# Reading a nanobody interface on a secreted actinomycete protein

The most distinctive residue of this site is a loop threonine, which pairs its backbone with the nanobody's CDR3 while several binder side chains gather around it. It belongs to the target, a secreted protein from Actinomycetes, and shares the site with several acidic residues and a partly hydrophobic helix. All structures and binding changes here are computational predictions, not experimental observations.

Target sequence: MDAEIARVVQATGVAWDSMVRAFEAAGGAESSHADLAAAVHPLMVGSGVDNPGWWGQGATVAYEKQIGRRVTGQSSAGDFQVAASRTVDAKTTAGLAGDDSPAAVRDRVGAVITGDATVCLVGEPRVSDTPKRSYWRCSLEDGASLEVAVAPKNQTRVTVTLTVSDMVSAEQRETMRAVLKEILAGL

Starting nanobody (VHH): QVQLQQSGGGLVQAGGSLRLSCAASGRTLSLYNTGWFRQAPGKEREFVGGIQPLSGSTTYADSVRGRFTISRDDAKATVYLQMNSLKPEDTAVYYCATRIGLFPFTSGDRSGIWGQGTQVTVSS

Computed backbone of the complex, before any changes:
Amino acid sequence: MDAEIARVVQATGVAWDSMVRAFEAAGGAESSHADLAAAVHPLMVGSGVDNPGWWGQGATVAYEKQIGRRVTGQSSAGDFQVAASRTVDAKTTAGLAGDDSPAAVRDRVGAVITGDATVCLVGEPRVSDTPKRSYWRCSLEDGASLEVAVAPKNQTRVTVTLTVSDMVSAEQRETMRAVLKEILAGL
Amino acid sequence: QVQLQQSGGGLVQAGGSLRLSCAASGRTLSLYNTGWFRQAPGKEREFVGGIQPLSGSTTYADSVRGRFTISRDDAKATVYLQMNSLKPEDTAVYYCATRIGLFPFTSGDRSGIWGQGTQVTVSS
Repeated sequence: MDAEIARVVQATGVAWDSMVRAFEAAGGAESSHADLAAAVHPLMVGSGVDNPGWWGQGATVAYEKQIGRRVTGQSSAGDFQVAASRTVDAKTTAGLAGDDSPAAVRDRVGAVITGDATVCLVGEPRVSDTPKRSYWRCSLEDGASLEVAVAPKNQTRVTVTLTVSDMVSAEQRETMRAVLKEILAGL
Repeated sequence: QVQLQQSGGGLVQAGGSLRLSCAASGRTLSLYNTGWFRQAPGKEREFVGGIQPLSGSTTYADSVRGRFTISRDDAKATVYLQMNSLKPEDTAVYYCATRIGLFPFTSGDRSGIWGQGTQVTVSS
């Protein structure tokens, strides 16, 4: 059983097969995320959990992943993302203060995030560079995606932007906004 | 980085009460999912209950619902597990765990940072 599915089943006591039947009755792969979430919502209410909307969104994401419809960064209505930025001294926060070495800062920030066990990463981070920015990207355990982007600001400073995408609710987005600000403040 | 320090616990008679504490070092604990787990001798670790970020919505395992209450004091960066009407079968090492995440903790979760554990022993 997929960890996300098991998470929903354990918390709600609703059998996954029951949730799948509700999703399929609403059209399954042919229905929007919002319609699928609405279809499973009565099961979440009936289960007695305190936050049925939260669990319904989570169940819907898990279903979409199971049927192959959902990948990180691919969502319609209800897709949420958030970003936070901080301009920092490239020498002290990201290591080398250089002529234009956002890559060195990107690597150091990535190492800070990888070393924070409260950030539950899945798989190996991936890095890339463009003329304007250096990137570090990784998936999160719950299906969201985390991106670090580092761009030059001036000769001694860079702007670090953290972005989380593919969250399932506005409440999760606002929680994550505050978390990203805490991470940036610790750089 | 968040570090967790557990306290509380000990020996108590059946029907008694204990409060466990899980303190985070200098972080805004309301931004994290926090869960309580327990492991009795010879048994697998089981989920006890959890508290969600921001809203503070709580969930509980059926075996403790109505007897245990989770609360959070943001000023002290501490999550509490209030255990009432304790039974001998509540005897276990209790753990707290915290993480950034979109879903509350449930049974089987092993991610995040974990406290060191606190022994609770309930005698008849």

Numbering runs sequentially along each chain and follows no antibody scheme. The threonine is target T118, and its backbone partner is binder I100. CDR1 and CDR2 meet the target helix from T175 to E182, while CDR3 also reaches target W54, W55, E141 and D142. All mutations are in the binder, and each variant is built on and compared with the current lead, initially the starting design.

## 1. R27N, P53Y, S57Q

With R27N in CDR1 and P53Y and S57Q in CDR2, computed binding goes down sharply. In the lead, P53 rests against target T175, while R27 grazes target E182 and S57 grazes D50 and N51. The variant has no reliable placement. Tyrosine may be too bulky for the proline's spot, but its effect is not isolated.

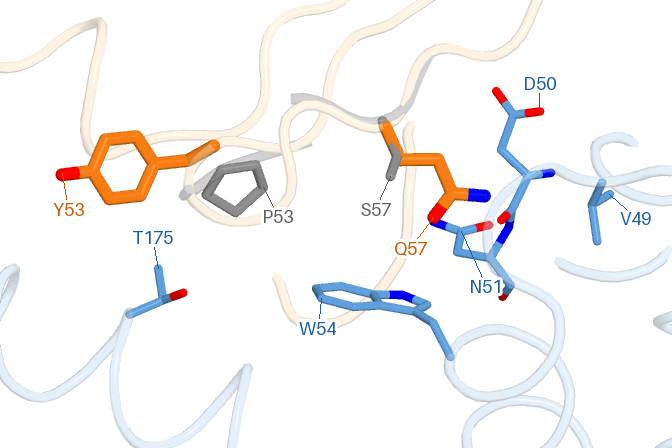
P53Y and S57Q laid onto the earlier pose near target D50, N51, W54 and T175, with old side chains gray, new ones orange and target residues blue. Throughout, dashed lines are the polar contacts of just the one model drawn; the description keeps to bonds found in a majority of the models.

## 2. T28S, I113V

T28S in CDR1 and I113V in CDR3 leave computed binding about level, so the lead stays. S28 gives up the hydrogen bonds that threonine makes to target E182, while valine keeps isoleucine's packing against target A117 and T118. Those hydrogen bonds may be worth little, unless the valine offsets their loss.

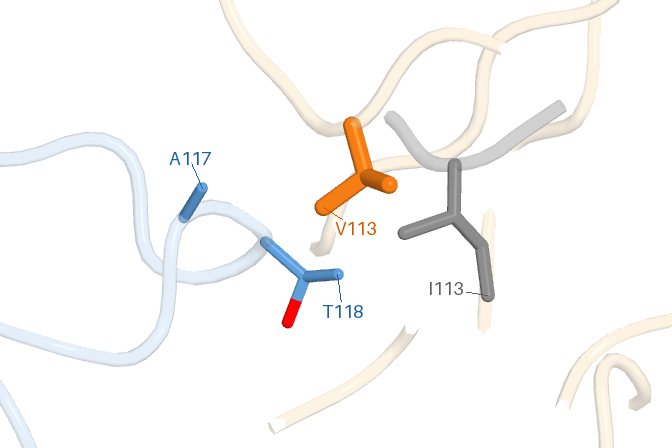
I113V beside target A117 and T118.

## 3. L54P, G112L

Combining L54P in CDR2 with G112L in CDR3 sends computed binding far down. L54 originally lies against target T175, and G112 just brushes target A117 and C120. No dependable complex emerges afterward. Proline restricts the backbone, and leucine needs room that glycine does not, so either could distort a binding loop.

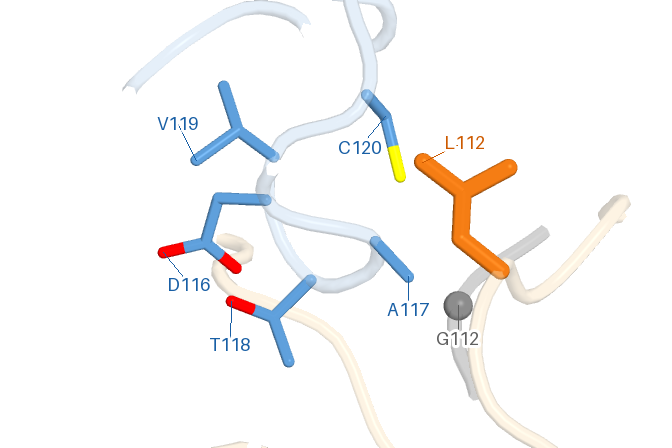
G112L beside the target stretch from D116 to C120.

## 4. P53N, S55R, G101E

Computed binding drops steeply with P53N and S55R in CDR2 plus G101E in CDR3. Of the original residues, only P53 has a steady partner, target T175, and the variant's position is uncertain. Losing proline may loosen CDR2, and the new glutamate may be repelled by nearby target D142.

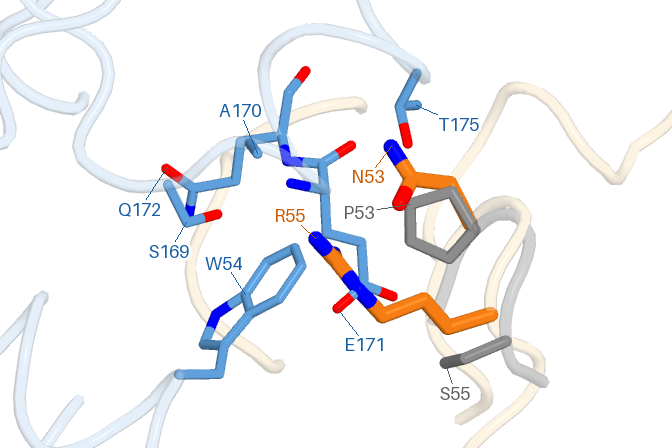
S55R and P53N laid onto the earlier pose near target W54, E171, Q172 and T175.

## 5. R27Y, T28A, S111N

R27Y and T28A in CDR1, together with S111N in CDR3, take computed binding down a long way. They remove a positive charge near target E182, a hydroxyl bonded to E182, and a serine that touches target C120 and hydrogen bonds to E141. Without a trustworthy pose the cause stays open, although variant 2 suggests that the T28 bonds are dispensable.

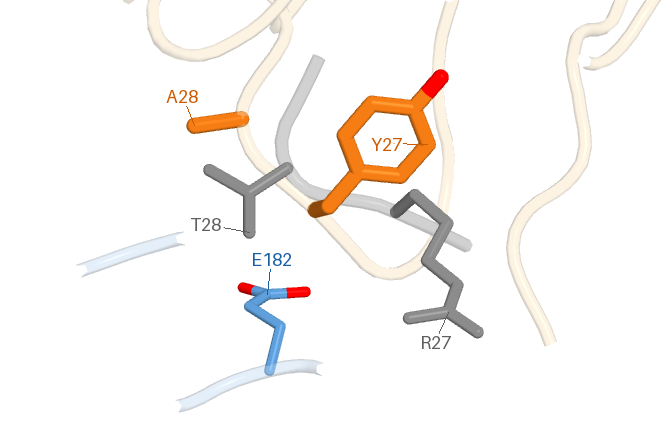
R27Y and T28A beside target E182.

## 6. T106S, D109E

The CDR3 pair T106S and D109E brings a large fall in computed binding. T106 packs against target R7, whereas serine only skims target N51 and W55. Position 109 remains an acid close to target E141.

The binder also shifts. Its F47 and F105 pick up target D50 and N51, but L31 leaves target E182 and L102 loses its backbone hydrogen bond to target Q172. Even conservative mutations can rearrange contacts well beyond their own positions.

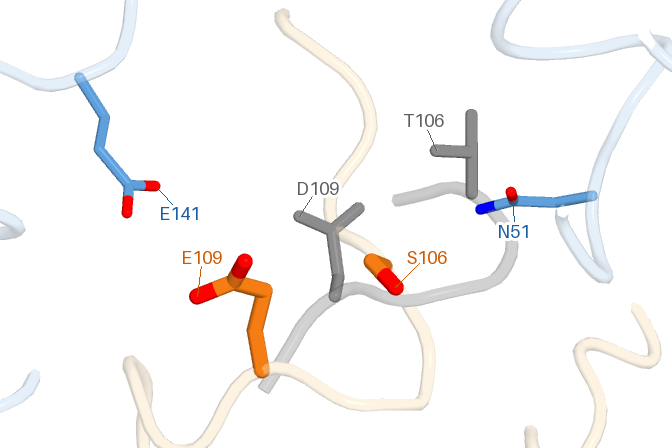
T106S and D109E near target N51 and E141, with the old binder laid onto the new pose.

## 7. Q52S, I100L, T106S

Computed binding goes down with Q52S in CDR2 and I100L and T106S in CDR3. S52 preserves the contacts with target N51 and W54. L100 keeps the backbone bond to target T118 and still touches V179, but trades packing on T118 and V119 for M176. Position 106 moves from target R7 to E4, binder R65 gains target Q10, and binder L31 loses E182.

Isoleucine's branching may fit the target loop better. However, T106S appears in both this decline and the previous one, so it is also a suspect.

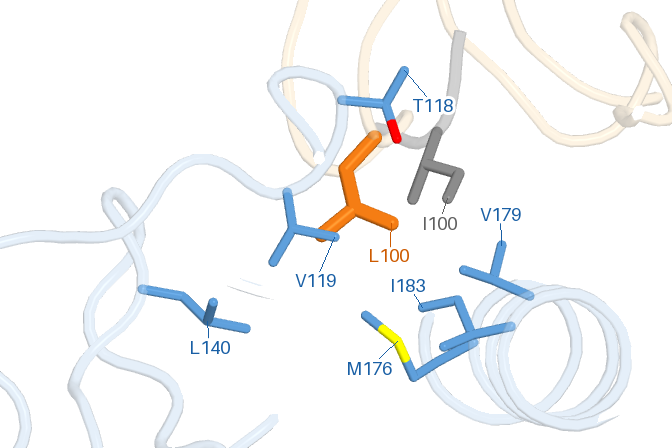
I100L among target T118, V119, M176 and V179.

## 8. L31T, Y32R

With L31T and Y32R in CDR1, computed binding goes up, and this variant becomes the current lead. L31 packs against target A178, V179 and E182; threonine keeps A178 and hydrogen bonds to E182. Y32 touches target T118 and hydrogen bonds to E182; arginine forms salt bridges with both D116 and E182 and hydrogen bonds to T118.

A positive charge between two acids, with a hydroxyl beside it, plausibly suits this patch better, even though binder T28 loses its bonds to E182. Neither mutation can be credited alone.

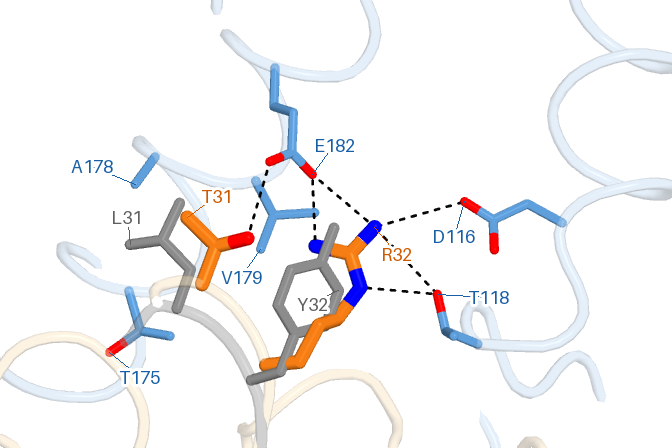
L31T and Y32R facing target D116, T118, A178 and E182.

## 9. T28M, L54M, F103W

T28M, L54M and F103W, one in each CDR, lower computed binding. The methionines gain no partners: position 28 still grazes target E182, and 54 still lies on T175 and A178. W103 adds target E141 to phenylalanine's contact with D142, but neighboring L102 loses its packing on target D142 and M176 and its backbone bond to Q172. The larger ring may be pushing that leucine out of place.

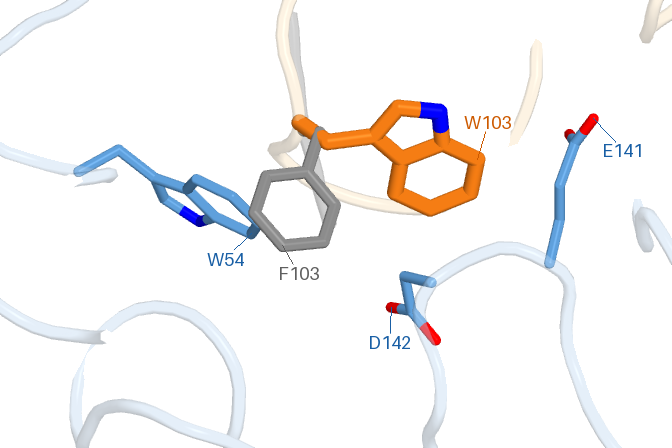
F103W near target W54, E141 and D142, with the old binder laid onto the new pose.

## 10. G101S, G108S, R110Q

Computed binding hardly moves with G101S, G108S and R110Q in CDR3, and the lead is retained. S101 makes a glancing contact with target D142, where glycine has no steady one, and binder L102 loses target M176. Positions 108 and 110 have no lasting partner before or after, which may explain their tolerance.

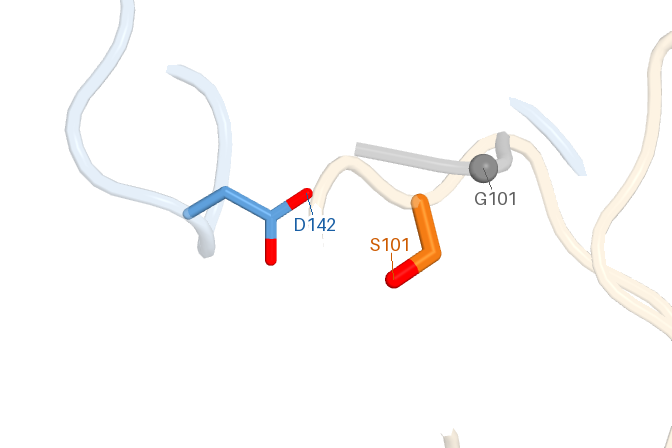
G101S beside target D142.

## 11. S55T, I100V, L102K

S55T in CDR2 with I100V and L102K in CDR3 drives computed binding far down. In the lead, S55 merely brushes target E171, but I100 packs against T118, V119 and M176, and L102 nestles among D142, M167, Q172 and M176. The variant cannot be placed with confidence. Trimming I100 could leave a gap, and putting lysine among methionines could be costly despite the nearby acid.

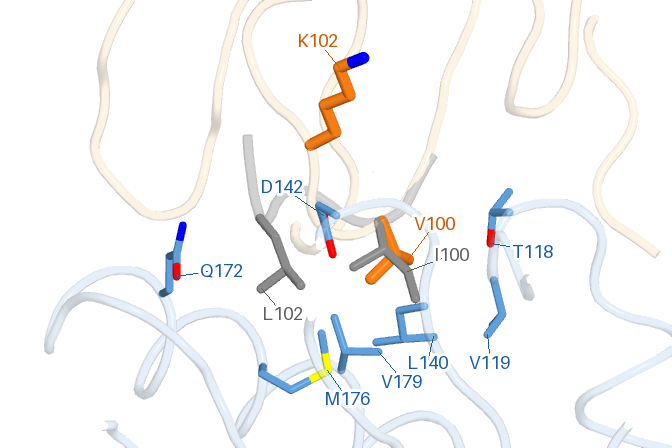
L102K and I100V laid onto the earlier pose near target T118, V119, D142, Q172 and M176.

## 12. R27N, T31I

Computed binding falls heavily with the CDR1 mutations R27N and T31I. In the current lead, R27 forms salt bridges with target D116 and E182, and T31 hydrogen bonds to E182. No reliable pose shows the new contacts, but asparagine lacks the charge and isoleucine the hydroxyl, so the acidic patch probably loses partners.

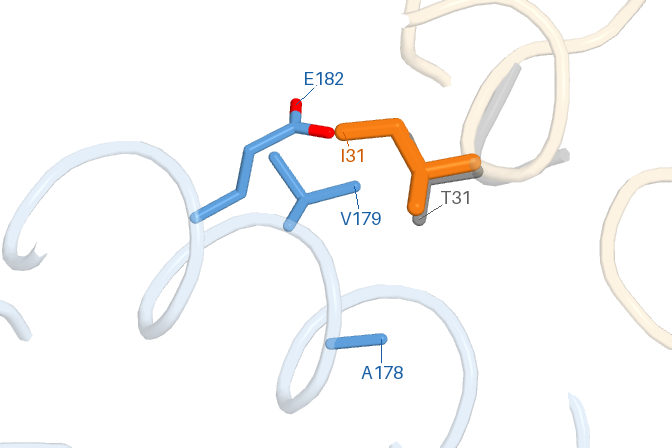
T31I laid onto the earlier pose beside target A178, V179 and E182.

## 13. R32Q, S111T, G112Y

R32Q in CDR1 plus S111T and G112Y in CDR3 brings computed binding down by a wide margin. Glutamine cannot reproduce the R32 salt bridges to target D116 and E182. The other two mutations add bulk where small residues approach target A117, C120 and E141. Lost charge and crowding are both plausible, and the pose is too uncertain to separate them.

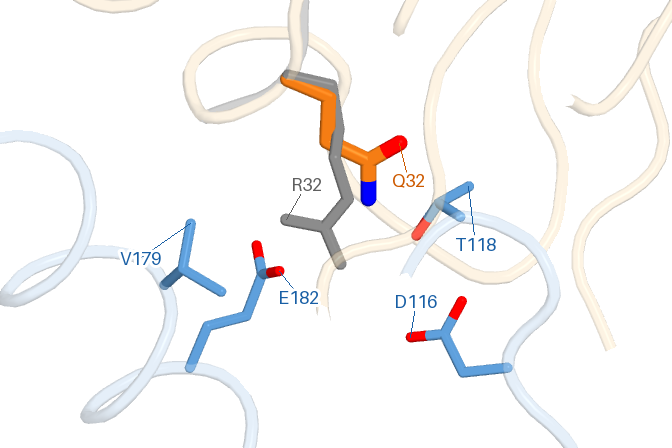
R32Q laid onto the earlier pose near target D116, T118 and E182.

## 14. T28S, G101S, I113V

With T28S in CDR1 and G101S and I113V in CDR3, computed binding goes up, making this the current lead. S101 hydrogen bonds to target D142, a contact glycine lacks. S28 still grazes target E182, and V113 still packs against A117 and T118. Meanwhile, binder R27 loses its bridge to E182 and I100 loses target V119.

The new hydrogen bond is a tempting explanation, but all three mutations appear earlier in neutral variants (2 and 10). The gain seems to depend on their combination or background.

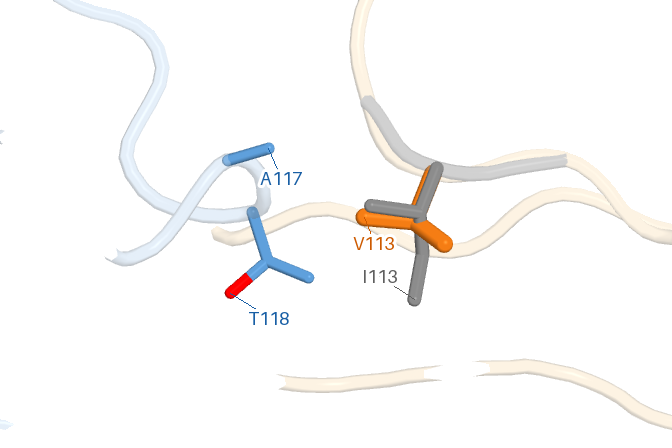
I113V beside target A117 and T118, with the old binder laid onto the new pose.

## 15. Q52E, R110Q

Q52E in CDR2 and R110Q in CDR3 leave computed binding essentially unchanged and are not kept. The lead's Q52 hydrogen bonds to target E171, whereas glutamate finds no stable partner. Position 110 stays free of steady contacts. The bond to E171 appears to contribute little.

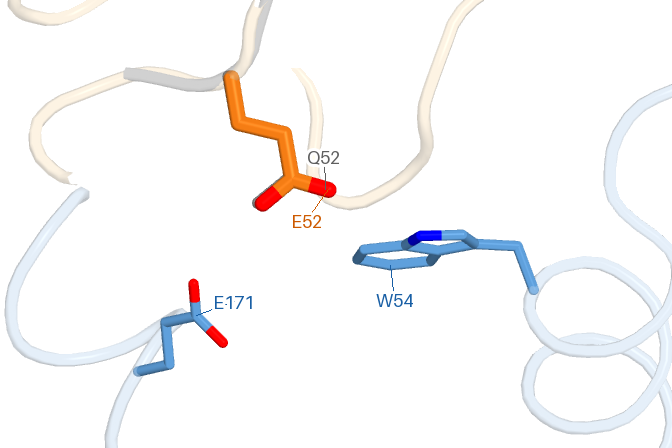
Q52E near target W54 and E171, with the old binder laid onto the new pose.

## 16. Q52E, D109T, R110Q

Computed binding holds roughly steady when Q52E and R110Q are joined by D109T in CDR3, so the lead stands. This time E52 trades target E171 for a hydrogen bond to N51 and packing against W54. T109 loses aspartate's salt bridge with target R7, and Q110 remains unengaged. Elsewhere, binder R99 gains a bridge to target D142, I100 regains V119, and L102 loses M167. These exchanges may simply cancel.

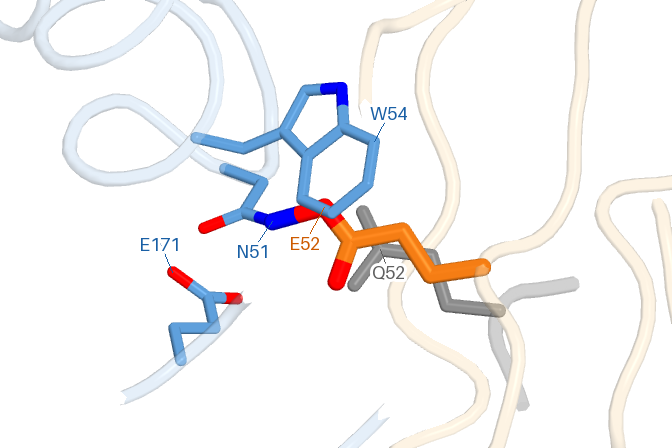
Q52E among target N51, W54 and E171.

## What this target wants from a binder

The best design is variant 14, which carries T28S, L31T, Y32R, G101S and I113V. Its computed binding is far above that of the start, and its interface is predicted with confidence.

Final sequence: QVQLQQSGGGLVQAGGSLRLSCAASGRSLSTRNTGWFRQAPGKEREFVGGIQPLSGSTTYADSVRGRFTISRDDAKATVYLQMNSLKPEDTAVYYCATRISLFPFTSGDRSGVWGQGTQVTVSS

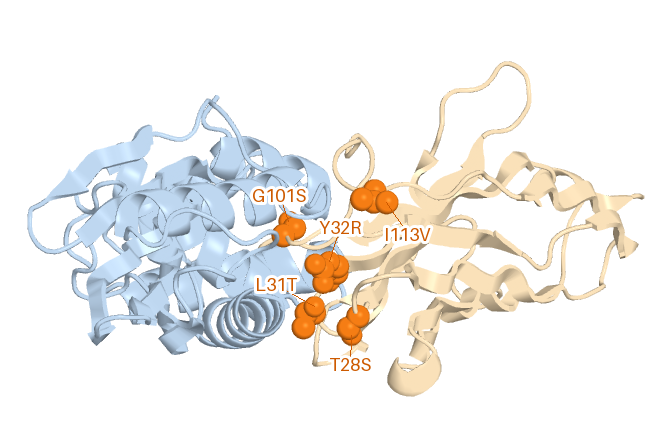
The whole final complex, with the target pale blue, the binder pale orange and side chains that differ from the start as orange spheres.

The predictions favor a hydrophobic CDR3 center. Binder I100 pairs with the target T118 backbone and packs against M176 and V179, L102 fits among target M167, Q172 and M176, and F103 and P104 cover the region around target W54 and W55.

Around that center, they favor positive charges and hydroxyls facing the target's acids. Binder R32 spans D116 and E182, supported by R27 and T31, while R99 and S111 meet E141 and S101 meets D142. Modest nonpolar side chains complete the surface, with P53 and L54 on target T175 and V113 on A117 and T118. Binder positions 52, 108 and 110 look more forgiving.

The predictions argue against stripping charge or hydroxyls from binder positions 27, 31 and 32, adding bulk at 103 or 112, placing an acid at 101 or lysine at 102, and disturbing P53, L54, I100 or T106. Each warning comes from mutations made in combination, so none is established for a single residue.